# Designing a minibinder for a Thermoproteota NUDIX hydrolase

Target, a NUDIX hydrolase from Thermoproteota: MEVKVLGERTTCKGIRYSLKALTIEVDGRRFEREVLTHPGAVAILPFLDGDTVVLLRQWRPGCQCWLIEVPAGTMEPGETPDETARRELEEETGYTAERLYKVGEIYPTPGTSTEAIHLYIAEGLKEGKAHPEEDELIEVIRVPLRKAVEMVVNGEIRDAKTVALLLLAWTGKHAVG

Starting binder: RRSYFGLDPSDEDDRIVLALIVYFAAYRASGGSMSEEQKEEFIEIGERFLEKNRDNPKYAYFNELLRRIIAILRQ

The two are predicted to dock like this:
């Protein structure tokens, strides 16, 4: 079975996102699928000191709820994922990092959007010059990794990119030695 | 250099770890609305992984996590 994307057209253009109809052909048959376009995002798991991670408690309009998340943000035009990760880390937490490296990539909603989230670890945190905006909808919290993983297991942390980063970080902290 | 993703995609067991983590992240994001078929698939793959790897120190942290996840999905 071979799938071909023959073309696309914009069906609705919002403030930040566009809805497109893709024309798809499978074994000579054609049909359309709707996809929300997204410029891409980063998510960063920052390690403050060994085993302590920096997370945000943040109100999200998509679920209209408070979530515990890693720092994250949408790529701006012309930015690379690395540039976005450094900018978003400082903007949301006030920290800069000596080491910031990509550890993976996920598609949170591949059936409905083009969003890719580039996953990062940040280490060697230092106080930066940028201040996080005073925003009653965001609180910076500091949590031991083991506790954060417990919160994932117990359902207290349920944001997909945050779960992925925390569980991967936990897995990579192998028991050697 | 510490690598929190020191998993090798060419390694079968590392691929299973990656898949199970992504699967569970989706489960949490959906508010626990994974189908019974999806839960059964996760548990089957997870138990086979544990049977093979329960004494492998590379996966000690993951195995601890995986046992707890399986218990949750069985509820």
């Amino acid at each position: 079975m071979e799938v071909k994307v023959l073309g696309e057209r914009t069906t609705c253009k919002g403030i930040r996102y566009s809805l497109k109809a893709l024309t798809i052909e499978v074994d000579g048959r054609r049909f359309e699928r709707e996809v929300l376009t997204h410029p891409g995002a980063v998510a960063i798991l920052p390690f403050l000191d060994g085993d302590t991670v920096v997370l945000l408690r943040q109100w999200r309009p998509g679920c209209q709820c408070w979530l515990i998340e890693v720092p994250a943000g949408t790529m701006e035009p012309g930015e690379t994922p690395d540039e976005t990760a450094r900018r978003e880390l400082e903007e949301e937490t006030g920290y800069t990092a000596e080491r910031l490296y990509k550890v993976g990539e996920i598609y949170p909603t591949p059936g409905t959007s083009t969003e890719a989230i580039h996953l990062y670890i940040a280490e060697g945190l230092k106080e930066g010059k940028a201040h996080p905006e005073e925003d009653e909808l965001i609180e910076v919290i500091r949590v031991p990794l083991r506790k954060a993983v417990e919160m994932v297991v117990n359902g207290e942390i349920r944001d997909a990119k945050t779960v992925a980063l925390l569980l991967l970080a936990w897995t990579g902290k192998h028991a050697v030695g | 250099r510490r690598s929190y993703f020191g998993l090798d995609p060419s390694d079968e067991d590392d691929r299973i770890v990656l898949a199970l983590i992504v699967y569970f992240a989706a489960y949490r994001a959906s508010g626990g609305s994974m189908s019974e078929e999806q839960k059964e698939e996760f548990i089957e793959i997870g138990e086979r992984f544990l049977e093979k790897n329960r004494d492998n120190p590379k996966y000690a942290y993951f195995n601890e996590l995986l046992r707890r996840i399986i218990a949750i999905l069985r509820q």

All structures and outcomes here are model predictions, and none has been checked by experiment.

## 1. R28D/P57M

Binder Arg28 hydrogen-bonded to the backbone of target Val152 and Val153 and lay against Gly155, Arg158 and Val163. Binder Pro57 only grazed target His174. Where R28D/P57M was made, predicted affinity fell sharply.

Asp28 hardly reached the target, Met57 remained peripheral, and binder Ala29 lost its backbone hydrogen bond with target Arg158. Aspartate cannot donate hydrogen bonds to backbone carbonyls, a likely cost, although the two changes were not separated.

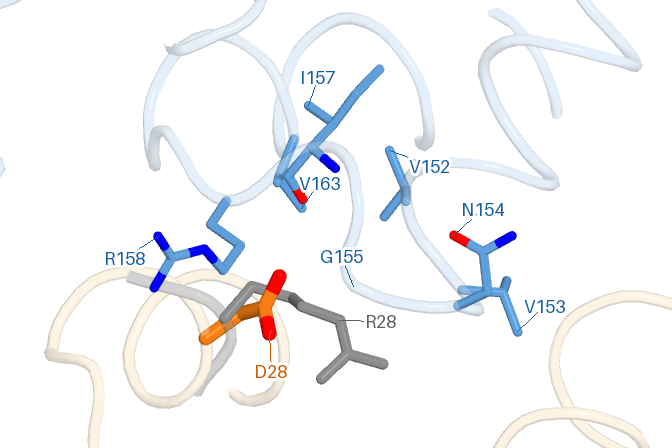
R28D, with the old side chain in gray, the new one in orange, and target residues including Val152, Val153 and Arg158 in blue. Here and below, any dashes link polar atoms that lie close in one sampled model; the text follows the consensus of the predictions, so the two can differ.

## 2. I21N/A25I

In the binder's first helix, Ile21 touched target Leu167 and Leu168, and Ala25 touched Ala160, Val163 and Ala164. For I21N/A25I, the predicted binding verdict was unfavorable.

Asn21 gave up target Leu167 and hydrogen-bonded to Thr171, while Ile25 exchanged Ala160 for Leu168. Binder Ala29 again lost its backbone bond. Either a polar amide among leucines or extra bulk at position 25 could have been responsible.

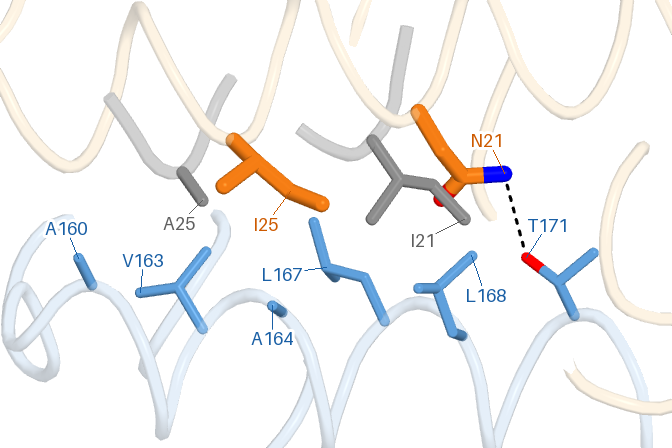
I21N/A25I beside target Ala160, Val163, Ala164, Leu167, Leu168 and Thr171.

## 3. K58L/Y61F

Binder Lys58, in a loop, brushed target Thr171 and His174. Tyr61, in the binder's third helix, made a backbone hydrogen bond with target Trp170 and rested against Trp170, Lys173 and His174. Predicted binding with K58L/Y61F worsened greatly.

This variant could not be placed reliably on the target, so its contacts offered no explanation. Both changes removed polar groups, but neither could be singled out.

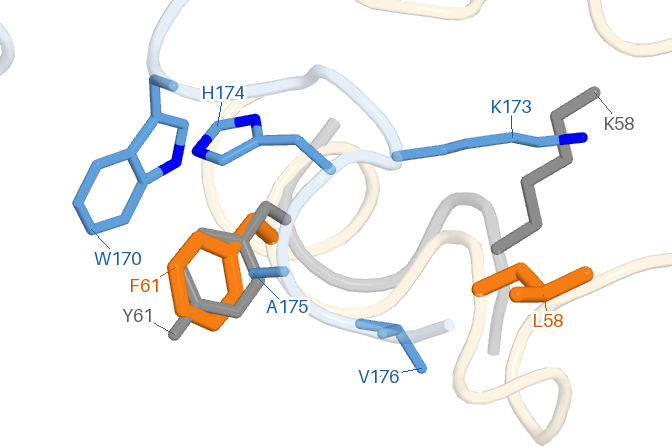
K58L/Y61F with target Trp170, Lys173 and His174.

## 4. F5Y

Phe5, in the binder's N-terminal loop, sat against target Val103, Leu165 and Leu168. Where F5Y was made, computed affinity was essentially preserved, and the parent was retained.

Tyr5 kept target Val103 but traded the leucines for Tyr101, Ile121 and Ala169. This patch apparently accommodated either aromatic ring.

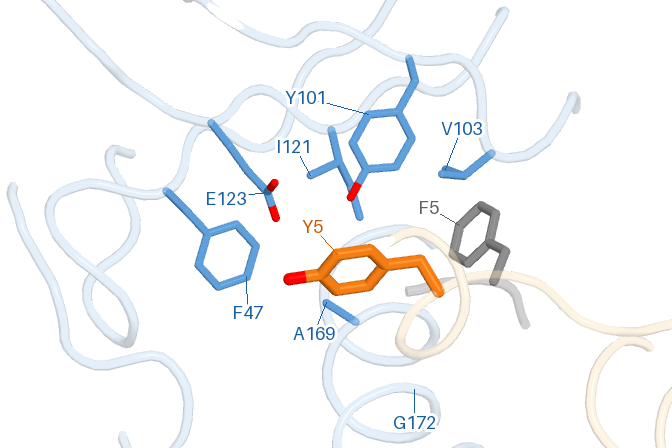
F5Y among target Tyr101, Val103, Ile121 and Ala169.

## 5. Y61R

This variant altered only binder Tyr61, the neighbor of target Trp170, Lys173 and His174. The modelled verdict on Y61R was favorable, and it became the parent.

Arg61 preserved the backbone bond with target Trp170, still lay against Trp170 and His174, and added a hydrogen bond to His174. Arginine probably suited this site because its flexible stem can follow aromatic rings while its tip donates hydrogen bonds.

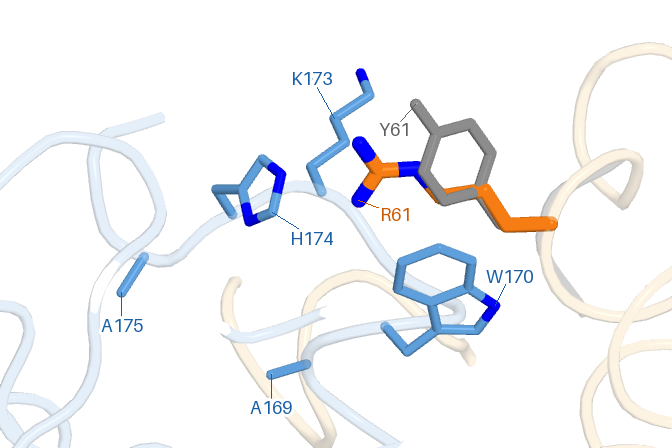
Y61R next to target Trp170, Lys173 and His174.

## 6. R61W

Binder Arg61 now touched and hydrogen-bonded to both Trp170 and His174 of the target. Predicted binding with R61W deteriorated steeply.

Trp61 touched the same residues but lacked the His174 hydrogen bond, and binder Phe5 lost target Leu165. Tyrosine had also lacked that bond, so the size of the drop may also reflect a poor fit for the rigid indole.

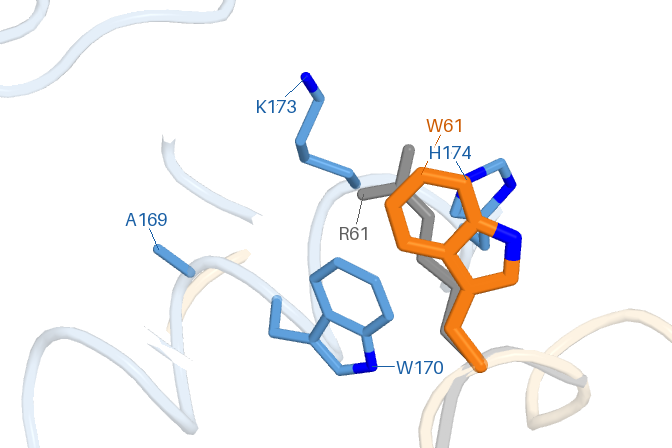
R61W next to target Trp170 and His174.

## 7. R28V

Binder Arg28 still reached the backbone of target Val152 and Val153, near the end of a helix. Where R28V was made, expected affinity declined.

Val28 touched target Arg158 and Val163 but made neither hydrogen bond, and binder Phe24 shifted from target Val152 to Leu167. Arginine had probably capped exposed carbonyls, which a hydrocarbon side chain cannot do.

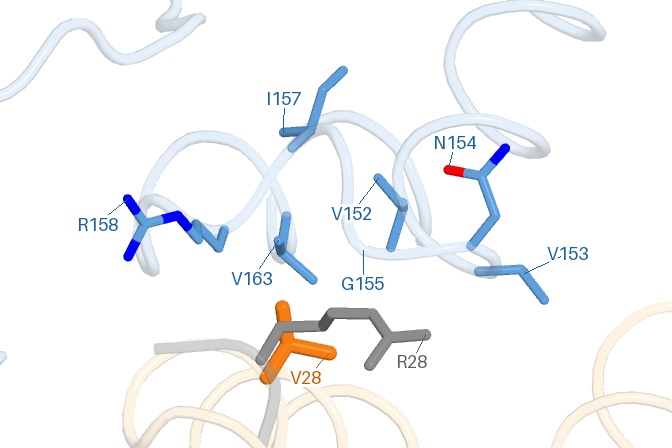
R28V near target Val152, Val153, Arg158 and Val163.

## 8. Y4L/I21L

Binder Tyr4 shared a backbone hydrogen bond with target Val103 and also bonded to the Glu105 backbone. Binder Ile21 lay against target Leu167 and Leu168. For Y4L/I21L, the computed verdict was strongly unfavorable.

Leu4 lost both bonds and only skimmed target Val103, while Leu21 swapped Leu168 for Thr171. Binder Phe24, Ala25 and Arg28 also shed contacts. The loop and first helix both seemed less well seated, with the blame unresolved between the changes.

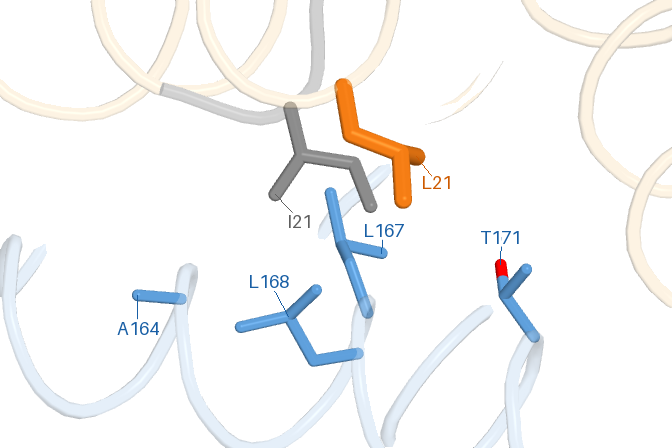
I21L with target Ala164, Leu167, Leu168 and Thr171.

## 9. A25M/A29D

Binder Ala25 and Ala29, one helical turn apart, touched target Val163 and Ala160, respectively. Modelled binding with A25M/A29D became much worse.

Met25 added target Ala160 and Ala164, and Asp29 kept Ala160, but binder Tyr4 and Arg61 each lost a hydrogen bond. Added bulk or charge where the helices approached closely may have displaced the binder.

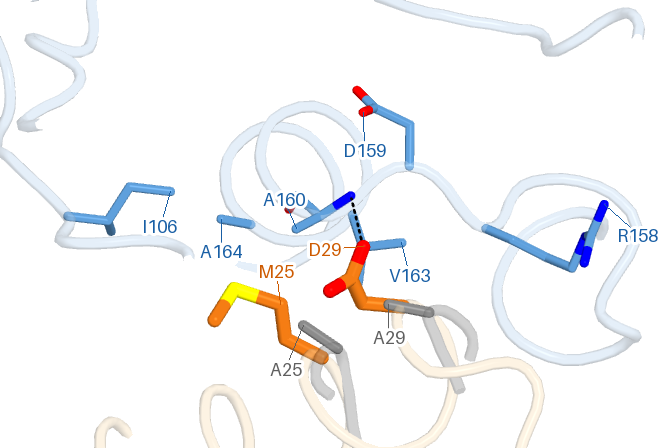
A25M/A29D facing target Ala160, Val163 and Ala164.

## 10. L18W

Leu18, in the binder's first helix, made only glancing contact with target Leu168. Where L18W was made, predicted affinity climbed, and this variant became the parent.

Trp18 rested firmly against target Leu168. Binder Tyr4 gave up its backbone bond with target Val103 and settled against Tyr101, Val103 and Ile121. The indole probably filled space that leucine had left open.

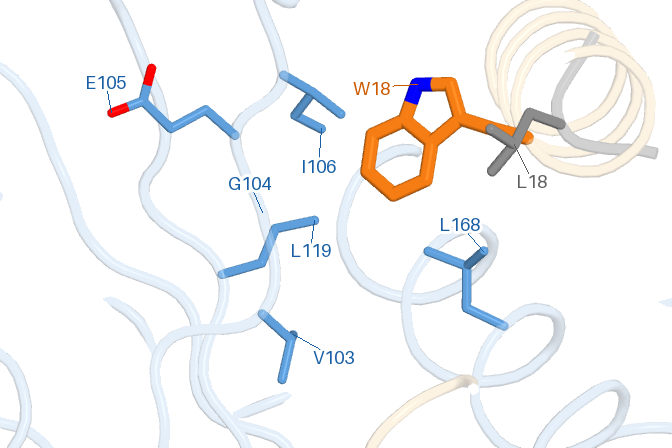
L18W with target Val103, Gly104, Ile106 and Leu168.

## 11. R28S

Binder Arg28 retained its backbone bonds to target Val152 and Val153 and touched Gly155, Arg158 and Val163. The predicted verdict on R28S was unfavorable.

Ser28 kept only target Arg158, and binder Arg61 came close to the like-charged target Lys173. Serine can donate a hydrogen bond, but was presumably too short to reach the backbone.

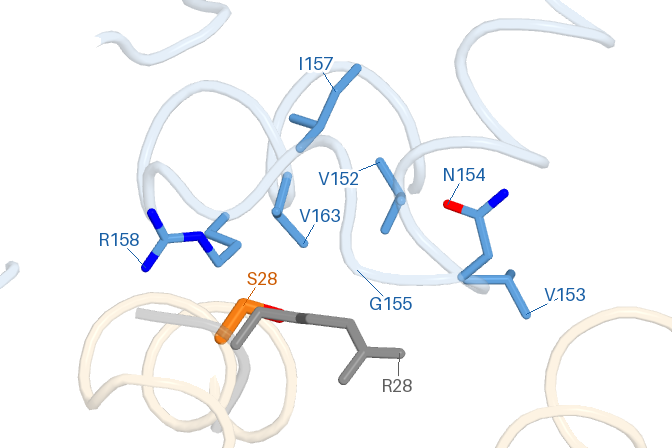
R28S near target Val152, Val153, Gly155 and Arg158.

## 12. R28M

Here methionine replaced binder Arg28, the hydrogen-bond partner of target Val152 and Val153. Computed binding with R28M worsened.

Met28 touched only target Arg158, so length alone was apparently insufficient. Together with aspartate, valine and serine, it suggested that this position needed both reach and a hydrogen-bond donor.

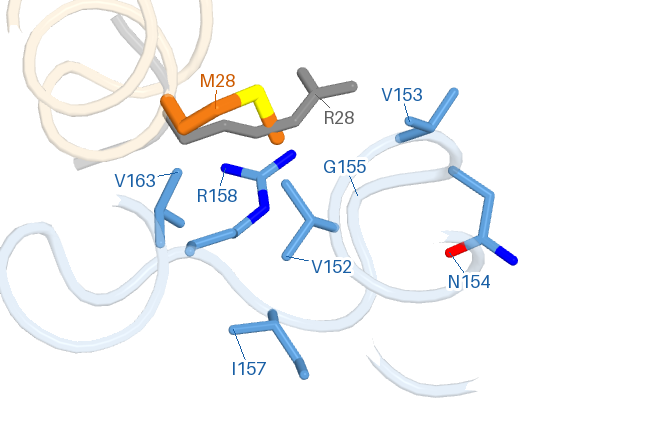
R28M near target Val152, Val153, Gly155 and Arg158.

## 13. I21F

In this parent, binder Ile21 nestled against target Ala164, Leu167 and Leu168. Where I21F was made, predicted affinity dropped heavily.

Phe21 exchanged target Ala164 for Thr171, and binder Leu65 lost target Trp170. Asparagine and leucine had also drifted toward Thr171, suggesting that the site favored isoleucine's particular branched shape.

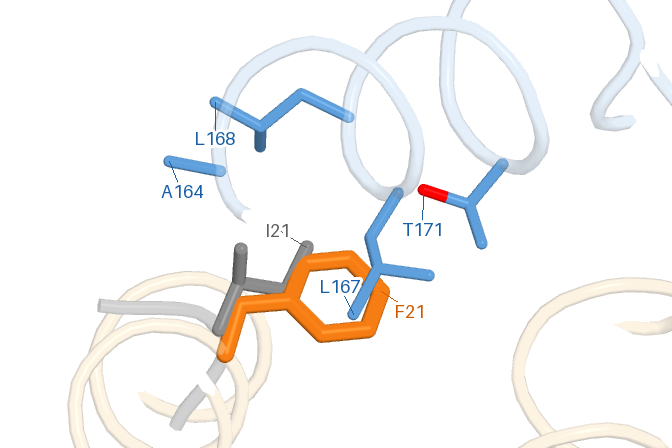
I21F against target Ala164, Leu167, Leu168 and Thr171.

## 14. W18Y/R68L

Binder Trp18 covered target Leu168, while Arg68, in the binder's third helix, formed a salt bridge with target Glu150 and touched Val153. For W18Y/R68L, the modelled verdict was unfavorable.

Tyr18 kept target Leu168 and bonded to the Glu105 backbone, but Leu68 lost the salt bridge and most contact with Val153. Binder Glu64 gained a salt bridge with target Arg146. The smaller ring, the missing charge or both could have outweighed these gains.

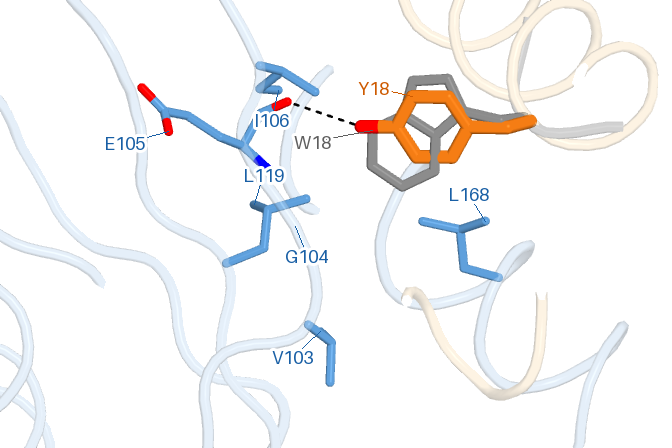
W18Y with target Glu105 and Leu168.

## 15. R2T

Arg2, near the binder's N-terminus, had no lasting contact with the target. Predicted binding with R2T held about level, and the parent stayed.

Thr2 made no steady contact either, which probably explained the tolerance. Binder Arg61 lost its bond to the target Trp170 backbone and approached the like-charged Arg146, without evident cost.

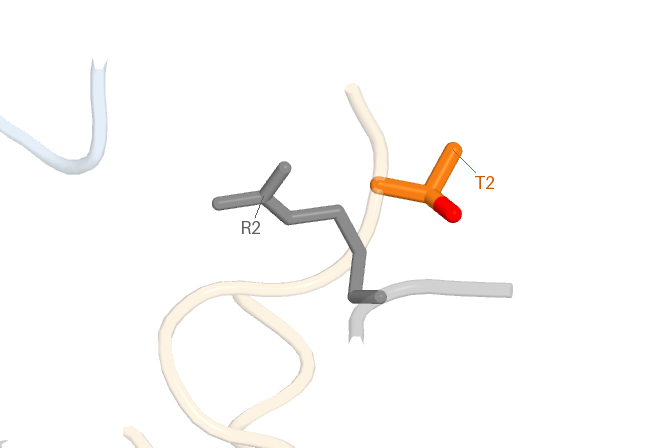
R2T, with the old binder overlaid on the new pose and no target residue near enough to draw.

## 16. Y23T/A26Q

Tyr23 and Ala26, both in the binder's first helix, had no persistent target contacts. Where Y23T/A26Q was made, expected affinity rose, and both changes were carried forward.

Thr23 stayed clear of the target, Gln26 brushed target Tyr107 and Pro110, and binder Val22 gained contact with target Ile106. The helix may have settled more favorably, but these modest contacts did not establish which change helped.

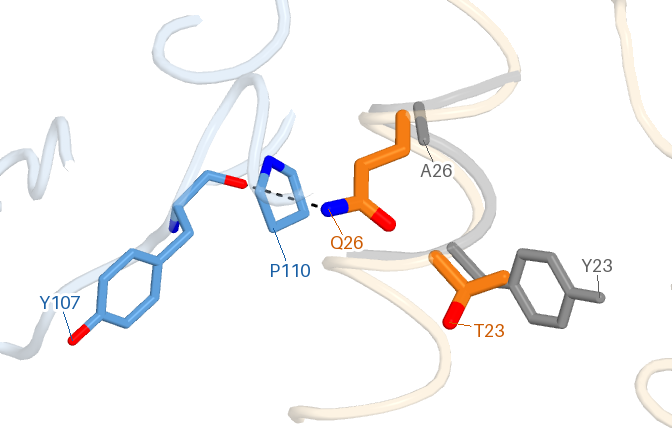
Y23T/A26Q with target Tyr107 and Pro110.

## 17. E40D

Glu40, in the binder's second helix, did not engage the target. The computed verdict on E40D was roughly neutral, so the parent was kept.

Asp40 was equally uninvolved. Shortening a side chain away from the interface, while keeping its charge, presumably altered little.

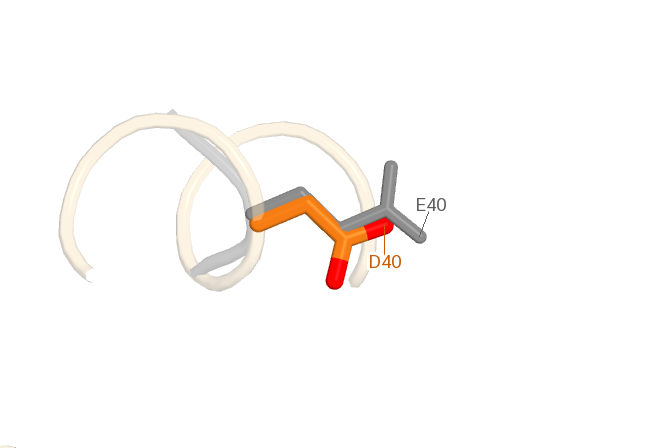
E40D, with no target residue close enough to be shown.

## What the predictions favor

The best design was variant 16, carrying L18W/Y23T/A26Q/Y61R. Its predicted binding was far better than that of the starting binder, and its interface was modelled with confidence.

Final binder: RRSYFGLDPSDEDDRIVWALIVTFAQYRASGGSMSEEQKEEFIEIGERFLEKNRDNPKYARFNELLRRIIAILRQ

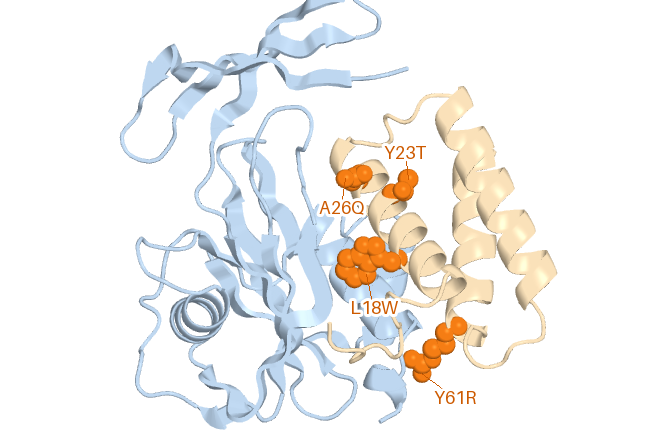
The final complex, with the target pale blue, the binder pale orange and side chains that differ from the start as orange spheres.

The predictions favored a closely fitted hydrophobic center. Binder Ile21 lay against target Ala164, Leu167 and Leu168, while the small Ala25 and Ala29 allowed a close approach to Ala160. Binder Phe24 and Leu65 added contact with target Leu167. Large aromatics suited the adjoining patch, with binder Trp18 against target Gly104 and Leu168, and binder Tyr4 and Phe5 over target Val103 and Ile121. Tyrosine was also tolerated at position 5.

Around that center, the models favored long hydrogen-bond donors: binder Arg28 for the backbone of target Val152 and Val153, and binder Arg61 for target Trp170. Binder Arg68 paired with target Glu150, although its contribution was never isolated.

The predictions argued against short or nonpolar side chains at binder position 28, phenylalanine at 21 and tryptophan at 61. Less directly, since these came in paired changes, they discouraged other replacements of Ile21, bulk at 25, an acid at 29 and leucine at 4 or 68.